# Nanobody variants against quinol monooxygenase YgiN

The target is quinol monooxygenase YgiN from Bacteroidota.

Target sequence: MAQQTIVRIVAQATVEPSDWDAFRAMVRETKEIVAREGHERVLTHACYCDPATFQCLIVEAYANEAALLAHLQLIQPLSEKYRVNWQINRLDLLGPYSNETLAALTGNMDEGAWAHYEIQVPTE

Starting nanobody, numbered sequentially along the chain: EVQLVESGGGLVQPGRSLTLSCAASGFAVSDYFTGWYRQAPGKQRELVAAIVDESTLYADSVKGRFTISRDNAKNSIYLQMNSLRPEDTALYYCAAAENMFSRHYWGQGTQVTVSS

Backbone model:
Amino acid sequence: MAQQTIVRIVAQATVEPSDWDAFRAMVRETKEIVAREGHERVLTHACYCDPATFQCLIVEAYANEAALLAHLQLIQPLSEKYRVNWQINRLDLLGPYSNETLAALTGNMDEGAWAHYEIQVPTE
Amino acid sequence: EVQLVESGGGLVQPGRSLTLSCAASGFAVSDYFTGWYRQAPGKQRELVAAIVDESTLYADSVKGRFTISRDNAKNSIYLQMNSLRPEDTALYYCAAAENMFSRHYWGQGTQVTVSS
């Protein structure tokens, strides 16, 4: 798989405690959507959570920027269905994002709340 | 309460132009990710164009033909659609969110039909 197209997200978020069960249900349904998108488009999609603090770390990888954008469009109805209150505290974007996509993903975030790392350190 | 109201849809011939409008209330359009999505029958909703912090994003299928704009004083966003094609036929939705990962708010949609 060509690494020069792969885009990745590492996000840290806090879930409103009263919405914890709804959040887990939303994550479960997101996994079903990811399964239908297929391994060739969504390479990694995992949500790790600490239920004592309602902190989550979400790790995602997509074959390319178009696959990421398609995924985000597919999960849009879930926001209305579950109405989970949560806040992304930190967003790290890895890989070759276009400037337009960076702006769309990070708009309205404080400058210290996100970073873009375009270059993967070569192993060869 | 966040509300979005679309207008400007209609039946147009291929090659013609149409302007969609979206009036927003309950938030300032300058502070939010705002954009236009469309959904054709039997297809999934797709992003058409978005604007945030003076930056714009367009689907490849509409680049060079559609232009999103924002009027902060009227708290509105617009989609200028030029050189319309039959494949642009869809229900067009205005959307807003704090960012692309956040809960989206949606309007009711306005139908655009491009047909002879």

None of these binders has been made or tested, so every structure and binding effect is a prediction.

## 1. Binder positions 31 and 99

The first design puts glutamine in place of Asp31 in CDR1 and tryptophan in place of Asn99 in CDR3. The starting nanobody, our running best for now, has no reliable placement on the target, so neither residue has contacts to describe.

Against the running best, this pair is predicted to underperform. The variant cannot be placed reliably either, which leaves the result unexplained. Neither mutation is kept.

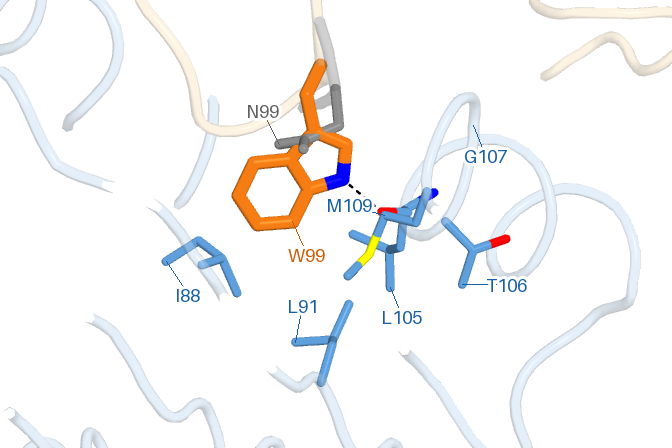
Tryptophan in place of Asn99, with the old side chain gray, the new one orange and target residues, including Leu105, Thr106 and Gly107, blue. Only one of the repeated predictions is pictured each time, with dashes for its possible hydrogen bonds; the description keeps to bonds found in a majority of the models.

## 2. Binder positions 56 and 103

Next come isoleucine in place of Thr56 in CDR2 and glutamate in place of Arg103 in CDR3. The original residues again have no dependable contacts.

This variant shows reduced predicted binding, and the start remains the running best. One mutation removes a hydroxyl and the other reverses a charge, but the binding geometry is still uncertain and I can't say which matters.

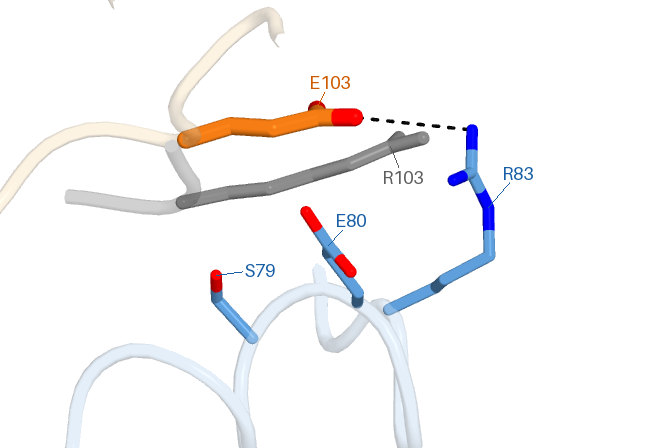
Glutamate in place of Arg103, with target Ser79, Glu80 and Arg83.

## 3. Binder positions 100 and 102

Here CDR3 gets leucine in place of Met100 and arginine in place of Ser102, neither of which has an established partner on the target.

The binder with these mutations is predicted to outbind the running best by a wide margin, and both are carried forward. It now has a well-defined pose. Leu100 nestles against target Leu72, Ala104 and Leu105, and its backbone hydrogen-bonds to that of Ala104. Arg102 donates a hydrogen bond to the backbone of target Trp86. Leucine plausibly suits the aliphatic patch while arginine reaches farther than serine can, though the gain belongs to the pair.

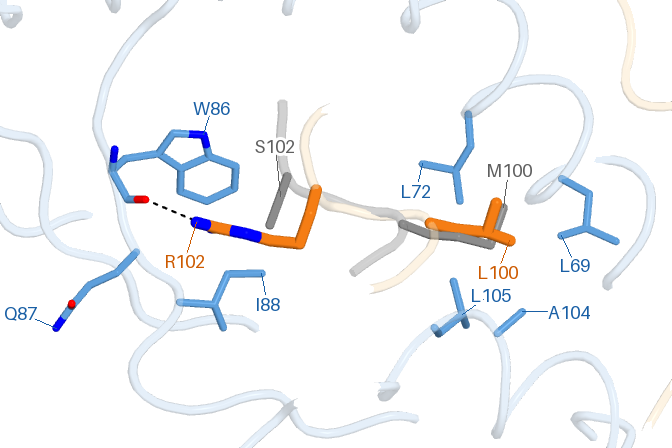
Leucine in place of Met100 and arginine in place of Ser102, with target Leu72, Trp86, Ala104 and Leu105.

## 4. Binder positions 33 and 55

This design has threonine in place of Phe33 in CDR1 and phenylalanine in place of Ser55 in CDR2. Phe33 rests on target Ala104, and Ser55 lies against target Glu100.

Think of the pair as a large downgrade to predicted binding. The model no longer settles on a pose, and both mutations are dropped. Threonine may be too short to cover Ala104, or a phenyl ring may crowd Glu100; this design cannot separate the two.

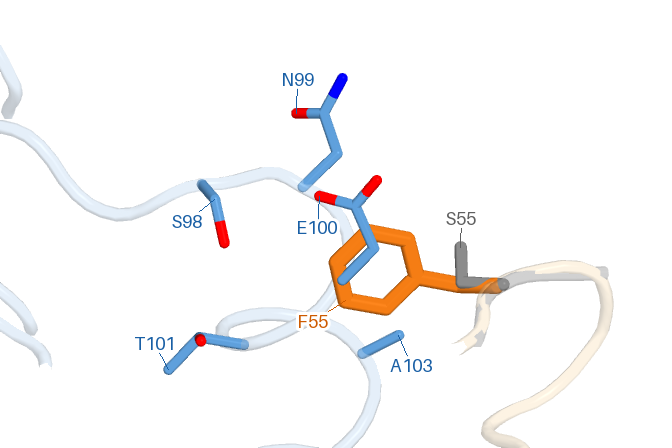
Phenylalanine in place of Ser55, laid onto the earlier design's pose, with target Asn99, Glu100 and Thr101.

## 5. Binder position 103

The only mutation is tryptophan in place of Arg103. This CDR3 arginine sits near target Arg83, putting two positive charges close together.

The way I see it, this is a heavy loss for predicted binding, so Arg103 stays. No trustworthy pose remains. Any relief of charge repulsion seems to be outweighed, perhaps because a rigid indole fits this polar area less well than a flexible, charged chain.

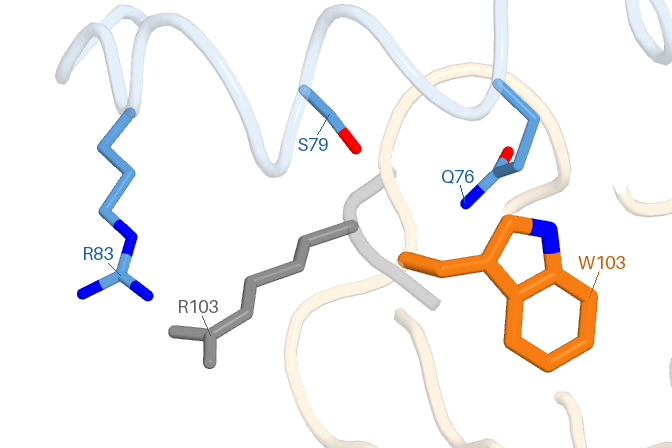
Tryptophan in place of Arg103, with target Gln76, Ser79 and Arg83.

## 6. Binder position 101

Now CDR3 takes leucine in place of Phe101, whose ring contacts a hydrophobic cluster of target Ile9, Leu72, Ile88, Leu91 and Leu105.

Set against the running best, the mutation comes out ahead in the prediction and is carried forward. Leu101 touches the same cluster except for Ile9. Elsewhere, binder Val52 leaves target Ala104, and binder Ser55 leaves target Glu100. The lost contacts don't explain a gain, but a smaller, more adaptable side chain may seat more comfortably in the cluster.

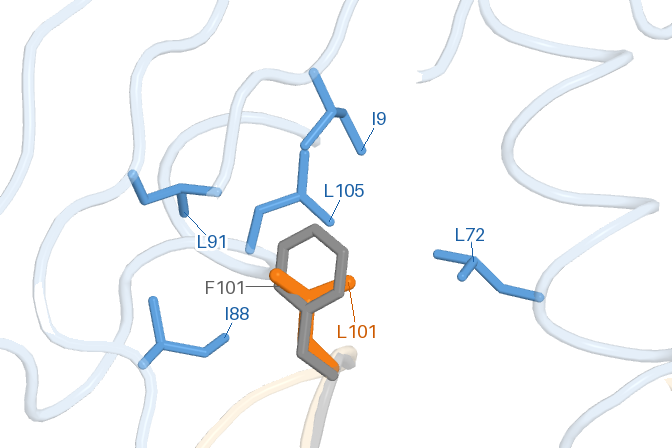
Leucine in place of Phe101, with target Ile9, Leu72, Ile88, Leu91 and Leu105.

## 7. Binder positions 56 and 98

The mutations are lysine in place of Thr56 in CDR2 and threonine in place of Glu98 in CDR3. Thr56 only grazes target Glu100, while the backbone of Glu98 hydrogen-bonds to target Asn108.

This variant shows essentially unchanged predicted binding and is not adopted. Lys56 also just brushes Glu100, forming no salt bridge, and Thr98 retains the bond to Asn108. A bond made through the backbone can survive a side-chain swap, which probably accounts for the tolerance at 98.

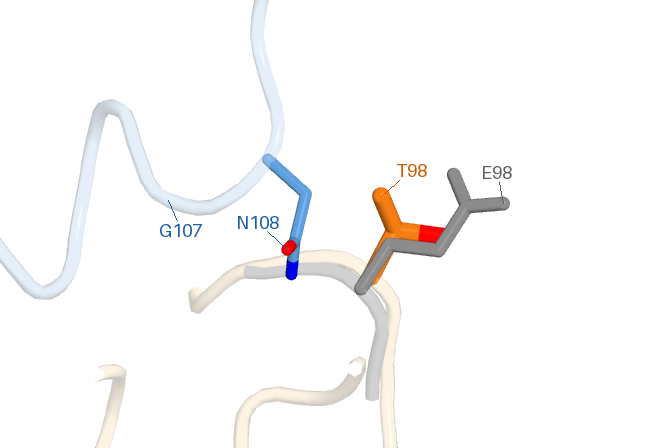
Threonine in place of Glu98, with target Gly107 and Asn108.

## 8. Binder position 57

This design puts isoleucine in place of Leu57, a CDR2 residue that leans on target Glu100.

The binder with isoleucine is expected to underperform the running best, so leucine stays. Ile57 still meets Glu100, but other contacts shift. Binder Arg45 gains a salt bridge to target Glu80, and binder Val52 and Ser55 regain target Ala104 and Glu100, while framework Trp106 loses target Gln76. Branching nearer the backbone may nudge the whole nanobody into a poorer fit, despite the added contacts.

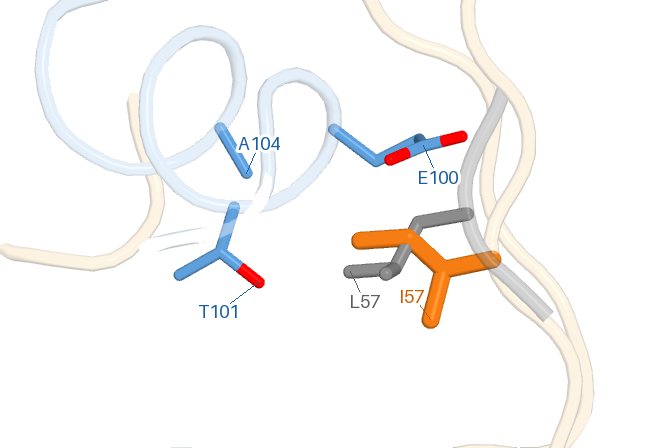
Isoleucine in place of Leu57, with target Glu100, Thr101 and Ala104.

## 9. Binder positions 32 and 99

Here we have glutamine in place of Tyr32 in CDR1 and tyrosine in place of Asn99 in CDR3. Tyr32 hardly reaches target Asn108. Asn99 fits against target Leu105 and Gly107 and hydrogen-bonds to the Gly107 backbone.

Think of this as a severe downgrade to modelled binding; neither mutation is kept. The variant has no dependable pose. I suspect that tyrosine cannot reproduce asparagine's close approach to the target backbone, although losing the ring at 32 could also unsettle CDR1.

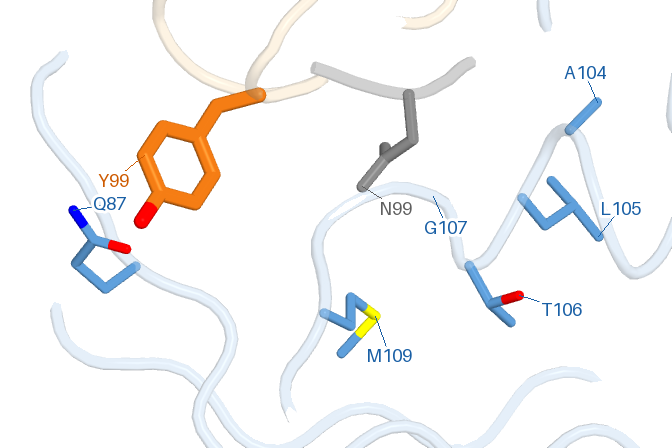
Tyrosine in place of Asn99, laid onto the earlier design's pose, with target Leu105, Thr106 and Gly107.

## 10. Binder positions 31 and 102

This design uses alanine in place of Asp31 and serine in place of Arg102. Asp31 bonds through its backbone to target Asn108, and Arg102 bonds to the backbone of target Trp86.

As I read the prediction, this is a loss for binding, and the running best stands. Ala31 preserves its bond, but Ser102 has no consistent partner. Binder Glu98 loses its bond to target Asn108, binder Asn99 trades target Gly107 for Thr106, and binder Val52 picks up Gly107. Losing arginine's hold on CDR3 is the likelier cause, though it isn't isolated here.

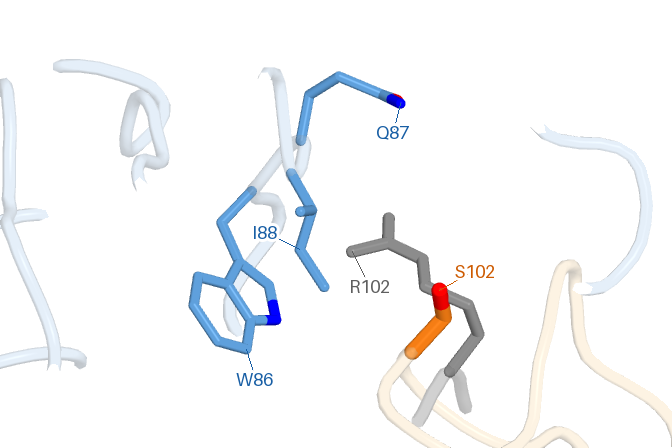
Serine in place of Arg102, with target Trp86, Gln87 and Ile88.

## 11. Binder positions 100 and 101

CDR3 now gets valine in place of both Leu100 and Leu101. Between them, these leucines cover target Leu72, Ile88, Leu91, Ala104 and Leu105.

Compared with the running best, the pair is predicted to fall far short, and both leucines stay. The nanobody can no longer be placed with confidence. Valine is hydrophobic too, but it is shorter and branches earlier, so it probably lacks the reach or shape needed at one or both positions.

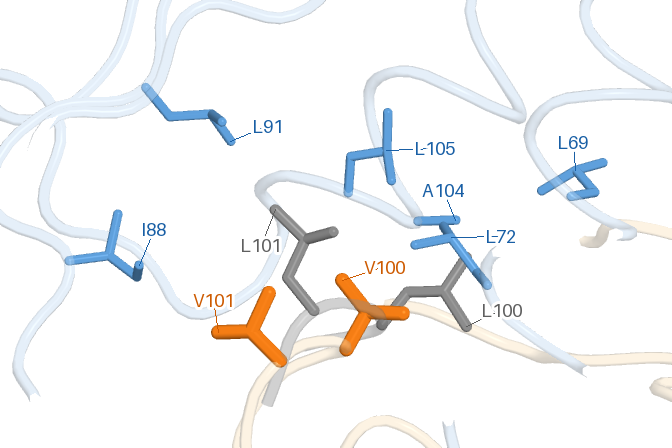
Valine in place of Leu100 and Leu101, with target Leu72, Ile88, Leu91 and Leu105.

## 12. Binder positions 52 and 57

Both mutations are in CDR2: threonine in place of Val52 and isoleucine in place of Leu57. Val52 sits against target Ala103, and Leu57 against target Glu100.

This variant shows sharply reduced predicted binding and is set aside. Thr52 only skims target Ala103 and Ala104, and Ile57 only skims Glu100 and Ala104. Binder Ser55 regains Glu100, while binder Trp106 again loses target Gln76. The drop exceeds that with Ile57 alone, suggesting that threonine adds to the cost by loosening CDR2's packing.

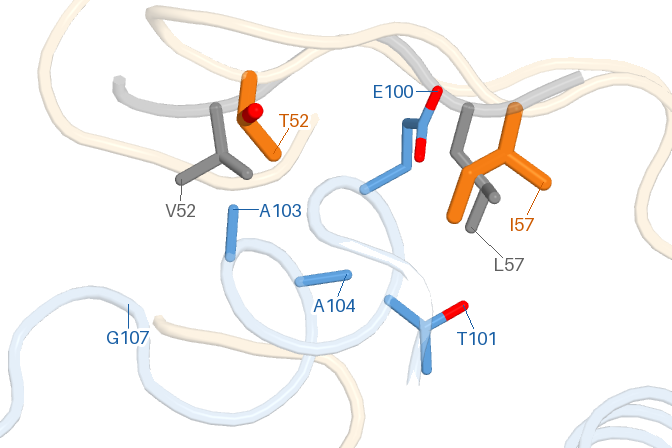
Threonine in place of Val52 and isoleucine in place of Leu57, with target Glu100, Ala103 and Ala104.

## 13. Binder position 102

This design has isoleucine in place of Arg102, the CDR3 residue that hydrogen-bonds to the backbone of target Trp86.

The binder with isoleucine is predicted to trail the running best badly, so arginine is retained. Ile102 makes hydrophobic contact with target Ile88, but its side chain cannot donate a hydrogen bond. Binder Leu57 also loses target Glu100, and binder Glu98 its bond to target Asn108. The new packing apparently cannot replace the polar anchor.

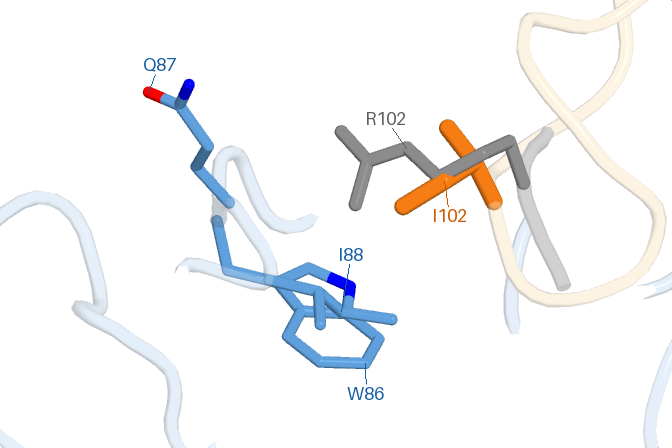
Isoleucine in place of Arg102, with target Trp86, Gln87 and Ile88.

## 14. Binder position 52

Threonine in place of Val52 now appears alone. The valine contacts the methyl group of target Ala103.

Think of it as a downgrade to computed binding, which leaves valine in place. Thr52 makes only glancing contact with target Ala103 and Ala104. The two side chains have nearly the same shape, so the likely problem is offering a hydroxyl to a nonpolar surface.

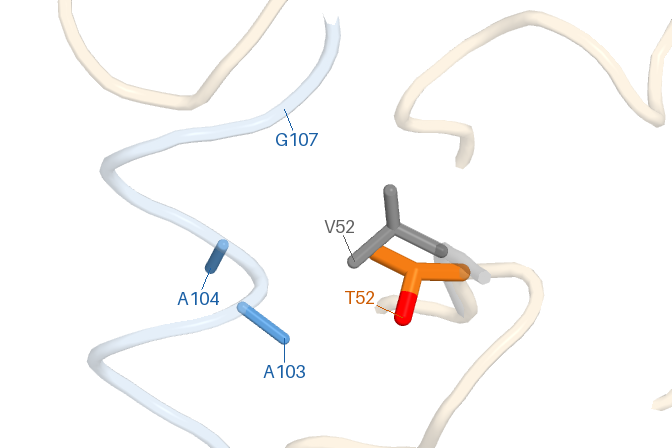
Threonine in place of Val52, with target Ala103, Ala104 and Gly107.

## 15. Binder position 102

Next is leucine in place of Arg102, again replacing the side chain bonded to the backbone of target Trp86.

To my eye, this is a major loss for predicted binding, and Arg102 stays. Leu102 lies against target Trp86 and Ile88, and binder Arg45 gains a salt bridge to target Glu80. However, binder Glu98 and Asn99 lose their hydrogen bonds to target Asn108 and Gly107. As with isoleucine, hydrophobic packing here may pull CDR3 away from its polar partners.

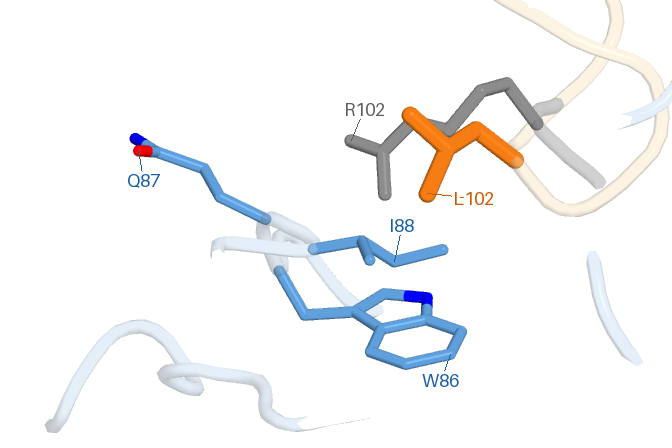
Leucine in place of Arg102, with target Trp86, Gln87 and Ile88.

## 16. Binder position 33

This design puts methionine in place of Phe33, the CDR1 residue resting on target Ala104.

Against the running best, the mutation is predicted to perform far better, and it is carried forward. Met33 rests on the same alanine, so the contacts alone don't explain the gain. My guess is that a slim, flexible chain molds around Ala104 more easily than a rigid ring.

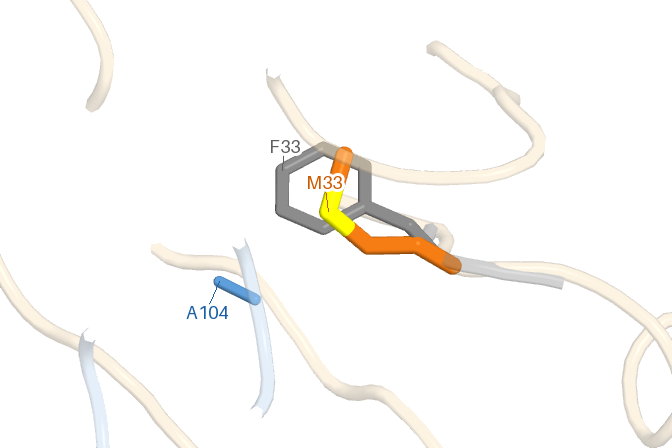
Methionine in place of Phe33, with target Ala104.

## 17. Binder positions 33 and 102

Here the binder has leucine in place of Met33 and alanine in place of Arg102. Met33 covers target Ala104, and Arg102 bonds to the backbone of target Trp86.

This variant shows weaker predicted binding, and neither mutation is kept. Leu33 still covers Ala104, whereas Ala102 makes no lasting contact. The missing hydrogen bond is a plausible cause, in line with the other replacements of Arg102, but leucine's share is unknown.

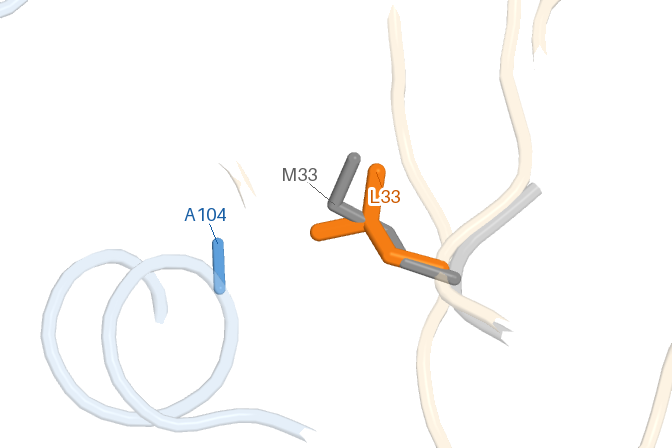
Leucine in place of Met33, with target Ala104.

## What this target wants from a binder

The overall best is design 16, which differs from the start by Met33, Leu100, Leu101 and Arg102. It has a confidently modelled interface and is predicted to bind far better than the start.

Its sequence: EVQLVESGGGLVQPGRSLTLSCAASGFAVSDYMTGWYRQAPGKQRELVAAIVDESTLYADSVKGRFTISRDNAKNSIYLQMNSLRPEDTALYYCAAAENLLRRHYWGQGTQVTVSS

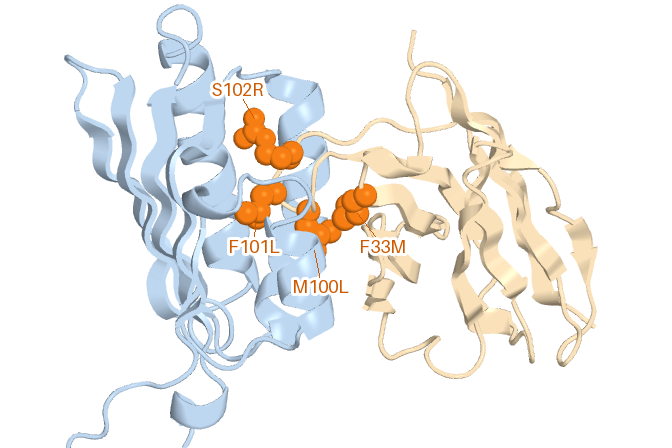
The whole final complex, with the target pale blue, the binder pale orange and the side chains that differ from the start as orange spheres.

The predictions favor a CDR3 with a hydrophobic center held between hydrogen bonds. Binder Leu100 and Leu101 cover the patch formed by target Leu72, Ile88, Leu91, Ala104 and Leu105. On either side, binder Asn99 and Arg102 bond to the target backbone at Gly107 and Trp86. Binder Arg103 forms a salt bridge with target Glu80 in the final model, despite the nearby Arg83.

Around that center, they favor nonpolar side chains of particular shapes: Met33 on target Ala104, Val52 on target Ala103 and Leu57 against target Glu100. Binder Asp31 and Glu98 bond to target Asn108 through their backbones, so their side chains may matter less. Binder His104 and Trp106 meet target Gln76, and framework Gln44 and Leu47 meet target Leu74 and Gln73, though none of these was varied.

The predictions argue against replacing Arg102, especially with leucine or isoleucine, and against threonine at 52, isoleucine at 57, tryptophan at 103 or shortening both CDR3 leucines to valine. Large aromatics at 99 also look unfavorable, although they appear only alongside other mutations.